The target is a Mor transcription activator domain-containing protein from Bacillota, and the sequence used here may represent a single domain of it. The binding site is a largely helical surface with a few adjoining loop residues, and the binder is an antibody Fv.

Target sequence: MNYINATKVLPKELINEIQQYITGDYLYIPVKNKRQPWGAKTGSKSLLMKRNQQIYTAFLAGTSIKKLAKQFFLSESSIRKILTSFEN

Starting design: VH: EVQLVESGGGVVQPGGSLRLSCVASGFSISGYGMNWVRQAPGKGLEWVAFVRQDGSRKYYAESVRGRFTISRDDSKNTVFLQMDSLRPEDTAIYYCAKLEVKQVGGLFLLALVHWGQGTLVTVSS VL: QSALTQPASVSGSPGQSITISCTGTSSDLGRYSTVSWYRQHPGEAPKAIIFDVSYRPSGISNRFSGSKFGNTASLTISGLQAEDEADYYCAALTSSARYLFGGGTKVTVL

A model of the two together, with the target as the first chain:
């Protein structure tokens, strides 16, 4: 098991950016490669949960469903489904 | 100066109705989601209702769903809370608050910023 | 319904640091990323002191700091002063409730 403290390998500014998504947890960083189509993710479950909360927060601020779809690289149908999960 | 001023509170019997108003000055509510938050005497804060900036979504705490209605009139810079079927448990100071969302490092952060002084609603039993 | 759990009270002496915890239940509040903190002095409206975990609005002392680990957010007040005596509330945007306040923590400066 190869756990690396982020403070030993990443600049502080990048750690601050990462902490806006995930804090106090383990983060798997995949092996670097140049393929684009699938590189979207196999991101952790907590990153998907944080993304969805970000979508909802932006929606509450007045961002349209169309703009959210474009900004988060999702269909409008997917955005609506995510918003509905918070509305229950 | 940014201000929110609530009005319309008072004493009402159980089963009665009141309509609260929240008039904003120093900014236009048309750009922001608006909230009602209440606080029973000696108790903590309870979020009550939210209306999105364009009115397309209205959300309510379960304790008031079906009895309270939030609305906005952006031309009057005013947010309303219609409270029907009032219960003694609804006795509280009712605050109006602006949803503030900031984008920092690609993240959306939120808080309720700019609160009014509140208006007291008393539902006597 | 699930709630955010805060200690009822926390006390400290002037100049000390204190920490107020805010823990979600195991229900829909599991991991929250938009935890904010509010201070309320007696007879006043609440005031936002921390946006989402750690961001301080303009005009809030750097003695106030926020953090989050797992299902728990924390507010730390360093260099405790008499004016810090107040009620403190956490609040979060949750997956099943729109916005949820904690029960509040009374801070006493000894």
């Amino acid at each position: 098991m190869n756990y690396i403290n982020a403070t030993k390998v990443l600049p502080k500014e990048l750690i601050n950016e990462i902490q806006q998504y995930i804090t106090g947890d383990y983060l798997y960083i995949p092996v670097k490669n140049k393929r684009q189509p699938w590189g979207a993710k196999t991101g952790s479950k907590s990153l998907l949960m944080k993304r969805n909360q970000q979508i909802y927060t932006a929606f509450l601020a007045g961002t349209s469903i169309k703009k959210l779809a474009k900004q988060f690289f999702l269909s409008e149908s997917s955005i609506r489904k995510i918003l509905t999960s918070f509305e229950n | 100066e940014v201000q929110l001023v609530e009005s319309g509170g008072g004493v009402v019997q159980p089963g009665g109705s009141l309509r609260l108003s929240c008039v904003a000055s120093g900014f236009s509510i048309s750009g922001y989601g608006m909230n009602w938050v209440r606080q029973a005497p000696g108790k903590g804060l309870e979020w009550v209702a939210f209306v999105r900036q364009d009115g397309s979504r209205k959300y309510y705490a379960e304790s008031v769903r079906g009895r309270f209605t939030i609305s906005r009139d952006d031309s009057k810079n005013t947010v309303f809370l219609q409270m029907d079927s009032l219960r003694p448990e609804d006795t509280a100071i009712y605050y109006c608050a602006k949803l503030e969302v900031k984008q920092v490092g690609g993240l959306f952060l939120l808080a309720l910023v700019h609160w009014g002084q509140g208006t007291l609603v008393t539902v006597s039993s | 319904q699930s709630a955010l759990t805060q200690p009822a009270s926390v006390s400290g002496s002037p100049g000390q640091s204190i920490t107020i915890s805010c823990t979600g239940t195991s229900s829909d509040l599991g991991r929250y990323s938009t935890v904010s903190w509010y201070r309320q002095h007696p007879g006043e409206a609440p005031k936002a002191i921390i946006f989402d975990v750690s961001y301080r609005p303009s005009g809030i002392s750097n003695r106030f700091s926020g953090s989050k680990f797992g299902n728990t957010a924390s507010l730390t007040i360093s260099g405790l002063q008499a004016e810090d005596e107040a009620d403190y509330y956490c609040a979060a945007l949750t997956s099943s409730a729109r916005y949820l306040f904690g029960g509040g923590t009374k801070v006493t400066v000894l």

Residues are numbered sequentially along each chain, and binder residues are labelled heavy or light. Initially, the heavy chain covers target Thr57, Phe59 and Leu60, the loop at Gly62 and the acidic Glu87, while the light chain meets target Gln53, Tyr56 and Leu60. All structures and binding outcomes described here are computed, not measured. Each step modifies the parent sequence, meaning the best design up to that point.

## Step 1: light S33N

The light S33N variant is predicted to bind more tightly than the parent sequence. Light Ser33 hydrogen-bonds to target Gln53, whereas asparagine only grazes target Lys50 and Gln53. Neighbouring light Thr34 now rests against target Gln53, so the benefit may come from a local repositioning of CDR-L1. The substitution is kept.

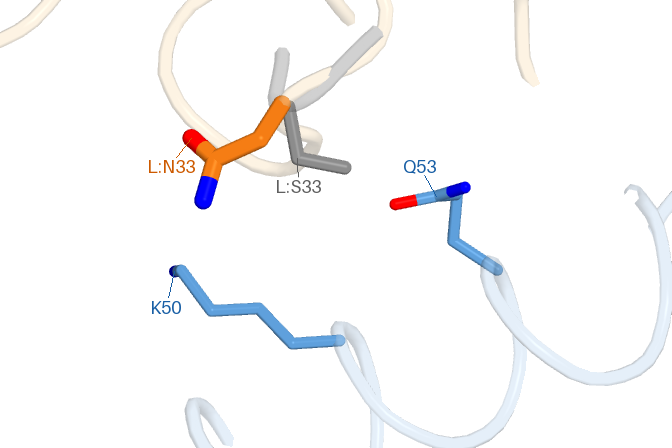
Light S33N near target Lys50 and Gln53, with the old side chain in gray (overlaid on the new pose), the new one in orange and target residues in blue. Throughout, dashed lines are the polar contacts of just the one model drawn; the text goes by what most predictions agree on, which may be fewer bonds.

## Step 2: heavy L110G

The computed effect of heavy L110G on binding is strongly negative. Heavy Leu110, in CDR-H3, lies against target Thr57, and the variant yields no reliable bound structure. Glycine removes the nonpolar side chain and may also loosen the loop. Leucine stays.

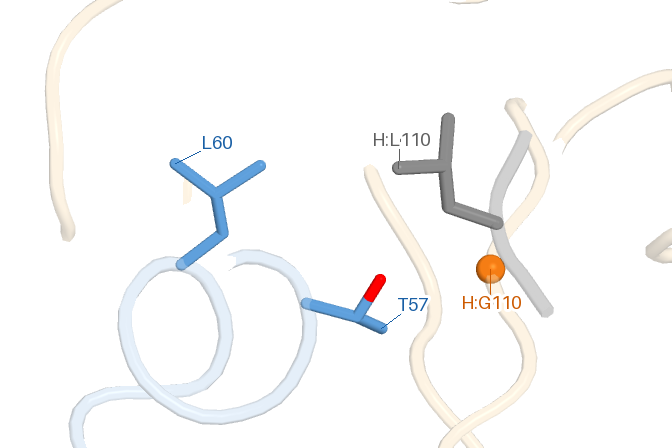
Heavy L110G beside target Thr57 and Leu60.

## Step 3: heavy L110Y

Carrying heavy L110Y, the antibody is expected to bind more weakly than the parent sequence. Tyrosine keeps the contact with target Thr57 and also reaches Leu60, but heavy Gln53 loses its hydrogen bond to the backbone of target Gly62. The larger ring may displace nearby parts of the interface, and it is not adopted.

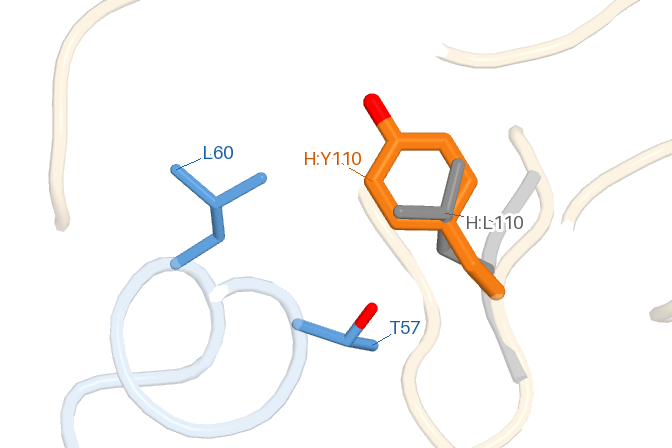
Heavy L110Y with target Thr57 and Leu60.

## Step 4: heavy V113D

If tested, heavy V113D is predicted to come out about level with the parent sequence. Neither valine nor aspartate makes a steady target contact from this CDR-H3 position, which probably explains why a new charge is tolerated. Valine is retained.

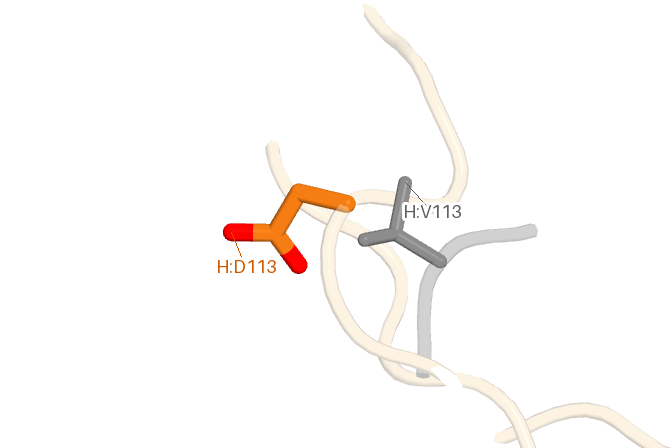
Heavy V113D, with no target residue close enough to draw.

## Step 5: heavy Y59T and V101A

With heavy Y59T and V101A, modelled recognition of the target is far poorer than in the parent sequence. Heavy Tyr59 in CDR-H2 lies against target Glu87 and hydrogen-bonds to it, while heavy Val101 in CDR-H3 covers target Thr57 and Ala61. The variant cannot be placed with confidence. Shortening both side chains plausibly weakens both patches, but their shares cannot be separated. The pair is discarded.

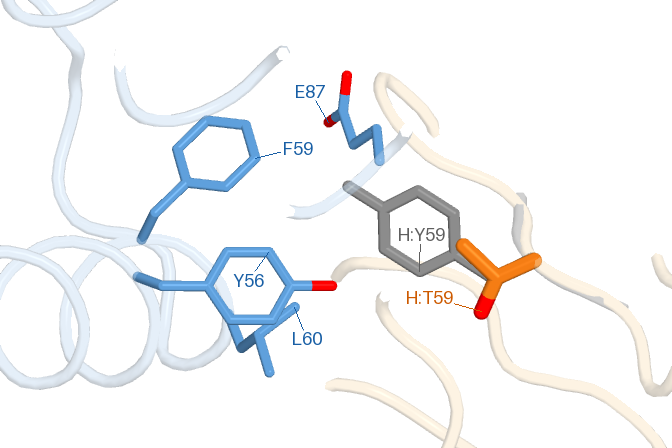
Heavy Y59T, superposed on the earlier pose, with target Tyr56, Phe59, Leu60 and Glu87.

## Step 6: light S96V

The predicted interaction with the target is essentially unaffected by light S96V. In CDR-L3, light Ser96 shares a main-chain hydrogen bond with target Phe86, whereas valine leans on target Asn88. One contact may simply offset the other, and the parent sequence stands.

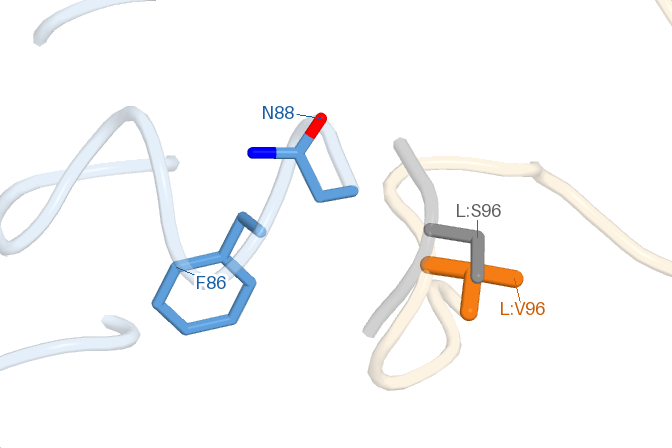
Light S96V near target Phe86 and Asn88, with the old binder overlaid on the new pose.

## Step 7: heavy F50L

The heavy F50L variant is predicted to bind much less tightly than the parent sequence. Heavy Phe50 in CDR-H2 presses against target Leu60, and no dependable complex emerges with leucine in its place. Hydrophobicity alone thus seems insufficient, and the size or flat shape of the ring may matter. Phenylalanine stays.

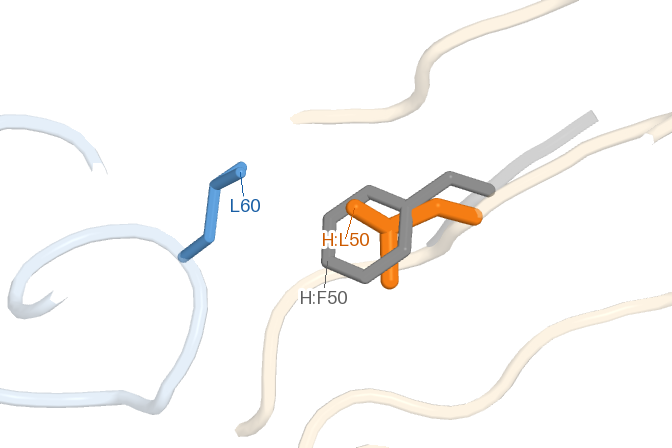
Heavy F50L beside target Leu60.

## Step 8: heavy Y59A

Heavy Y59A has a large negative effect on computed binding. Alanine lacks the hydroxyl and ring with which tyrosine engages target Glu87, and the bound arrangement becomes uncertain. Losing this tyrosine could therefore account for step 5, although that does not show heavy V101A to be harmless. The substitution is dropped.

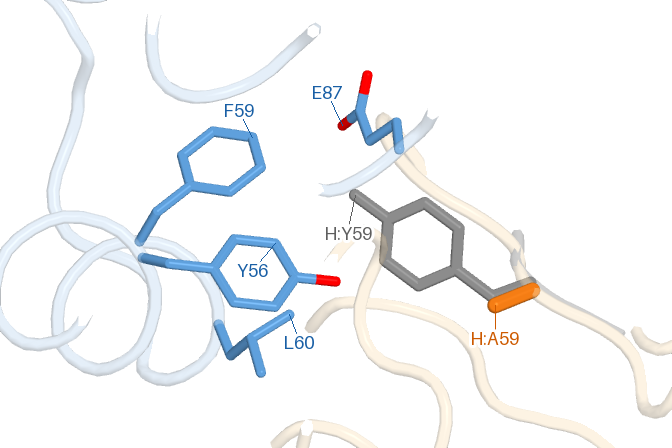
Heavy Y59A, superposed on the earlier pose, with target Tyr56, Phe59, Leu60 and Glu87.

## Step 9: light S96R and A97S

Carrying light S96R and A97S, the antibody is expected to be a stronger binder than the parent sequence. Both positions keep their main-chain hydrogen bonds with target Phe86, and light residue 97 still touches target Glu87. The long arginine adds packing against target Asn88, while serine, with its hydroxyl, adds hydrogen bonds to target Tyr56 and the Phe86 backbone. Either substitution could be responsible, and both are carried forward.

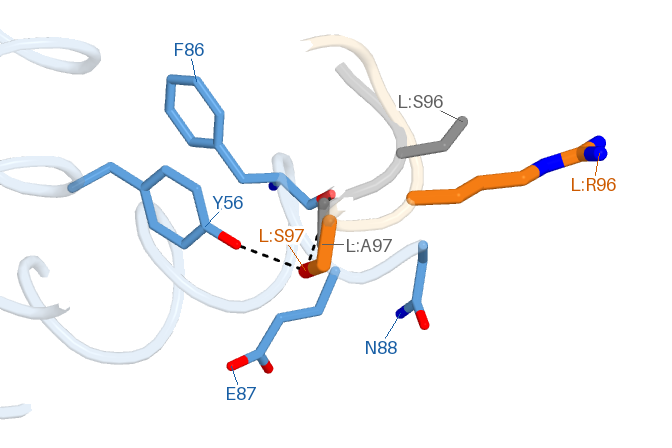
Light S96R and A97S with target Tyr56, Phe86, Glu87 and Asn88.

## Step 10: heavy L110A

Heavy L110A is predicted to fall behind the parent sequence. Unlike leucine, alanine scarcely reaches target Thr57. Heavy Val101 also loses that contact, and light Leu93 exchanges target Leu60 for Phe86. Together with the glycine and tyrosine variants, this suggests a space suited to a medium-sized nonpolar side chain, and leucine remains.

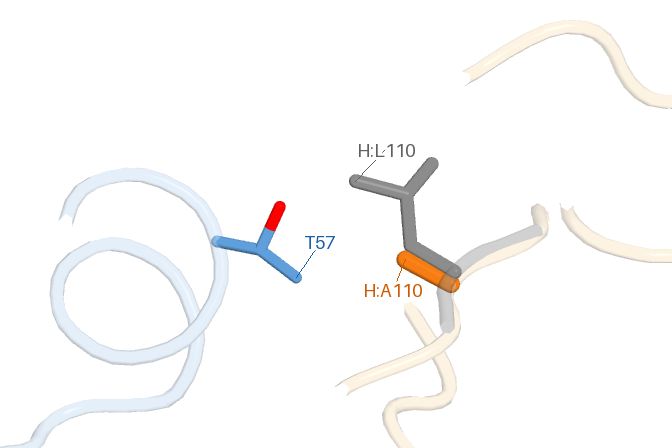
Heavy L110A near target Thr57, with the old binder overlaid on the new pose.

## Step 11: light T94A

In the light T94A variant, modelled recognition improves over the parent sequence. Threonine and alanine alike only brush target Phe86 from CDR-L3, and light Ser97 loses the hydrogen bonds it gained in step 9. The contacts do not explain the improvement. This variant becomes the parent sequence.

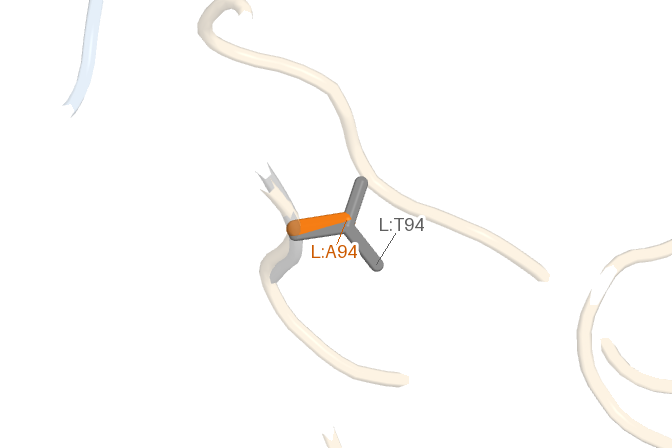
Light T94A, with the old binder overlaid on the new pose and no target residue near enough to draw.

## Step 12: light Y32D and L93D

The predicted interaction suffers greatly with light Y32D and L93D. Light Tyr32 lies across target Met49, Gln53 and Phe86, whereas its replacement only skims target Ser46, Lys50 and Gln53. Light residue 93 trades packing against target Tyr56 and Leu60 for a hydrogen bond to Gln53.

Elsewhere, heavy Leu107 gains contact with target Gln54 and light Ser97 bonds again to target Tyr56, but heavy Val101 leaves target Thr57. The new contacts apparently cannot compensate for placing two carboxylates at a largely nonpolar surface. Neither substitution can be blamed individually, and neither is kept.

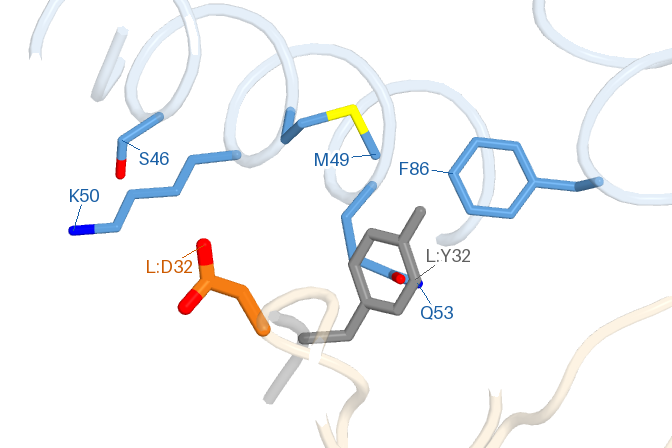
Light Y32D with target Ser46, Met49, Lys50, Gln53 and Phe86.

## Step 13: heavy R52T and F108D

The variant with heavy R52T and F108D is predicted to bind far less tightly than the parent sequence. Heavy Arg52 hydrogen-bonds to the backbone of target Phe59, Gly62 and Thr63, and heavy Phe108 covers target Gln54, Thr57 and Ala58. No trustworthy complex is obtained for the variant. Threonine is probably too short to span that backbone, and aspartate a poor stand-in for an aromatic ring, but their separate effects are unknown. Both are discarded.

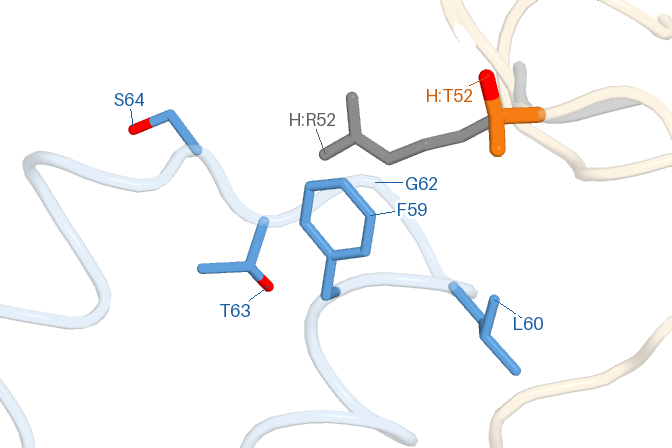
Heavy R52T, superposed on the earlier pose, with target Phe59, Leu60, Gly62, Thr63 and Ser64.

## Step 14: heavy G105Y

The computed effect of heavy G105Y is roughly neutral. Heavy Gly105 in CDR-H3 just grazes target Glu17, and tyrosine finds no stable partner, although heavy Leu107 gains contact with target Gln54. The ring seems to add little, and it is not adopted.

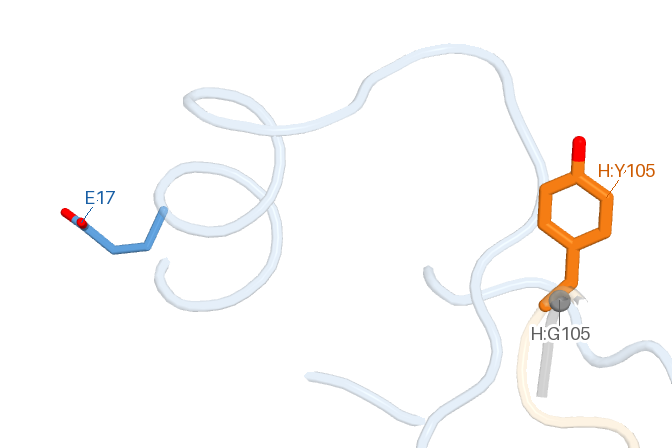
Heavy G105Y near target Glu17.

## Step 15: heavy G105K

Carrying heavy G105K, the antibody is expected to bind much like the parent sequence. Lysine replaces the marginal contact with target Glu17 by an equally faint one with target Gln20, forming no salt bridge. Tolerance of both tyrosine and lysine suggests a peripheral position. Glycine is retained.

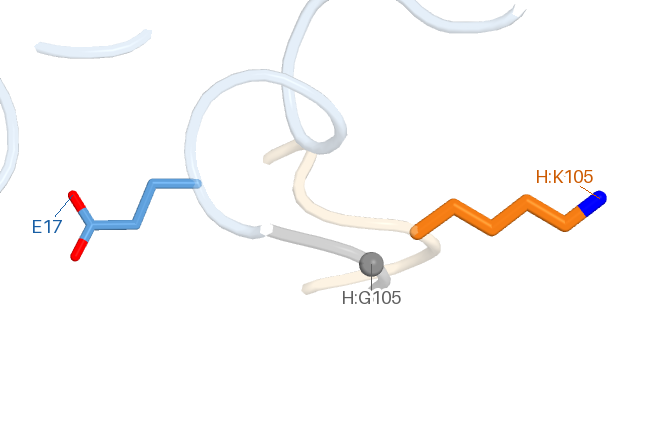
Heavy G105K near target Glu17.

## The resulting design

The best design is that of step 11, combining light S33N, T94A, S96R and A97S with an unchanged heavy chain. It is predicted to bind far better than the starting design, and its interface is modelled with confidence.

Final design: VH: EVQLVESGGGVVQPGGSLRLSCVASGFSISGYGMNWVRQAPGKGLEWVAFVRQDGSRKYYAESVRGRFTISRDDSKNTVFLQMDSLRPEDTAIYYCAKLEVKQVGGLFLLALVHWGQGTLVTVSS VL: QSALTQPASVSGSPGQSITISCTGTSSDLGRYNTVSWYRQHPGEAPKAIIFDVSYRPSGISNRFSGSKFGNTASLTISGLQAEDEADYYCAALASRSRYLFGGGTKVTVL

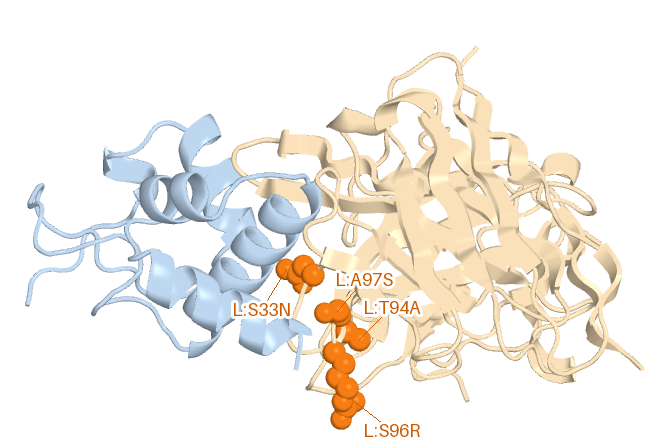
The final complex, with the target in pale blue, the binder in pale orange and side chains that differ from the start as orange spheres.

The predictions favor closely fitted nonpolar side chains over target Thr57 and Leu60, with polar contacts around them. The clearest preferences are for an aromatic ring at heavy 50 against target Leu60, leucine at heavy 110 against target Thr57, and tyrosine at heavy 59 beside target Glu87. Paired substitutions also support keeping the long hydrogen-bond donor heavy Arg52 and the packing residues heavy Val101, heavy Phe108, light Tyr32 and light Leu93, though none is established individually.

The predicted gains lie in the light-chain loops: asparagine at 33 near target Gln53, a small alanine at 94, and arginine with serine at 96 and 97 along target Phe86 to Asn88. Heavy 105 and 113 tolerate the substitutions tried without benefit. Overall, the predictions favor refining these light-chain contacts while avoiding smaller side chains at the central heavy-chain positions, extra bulk at heavy 110, and acidic residues in place of nonpolar packing.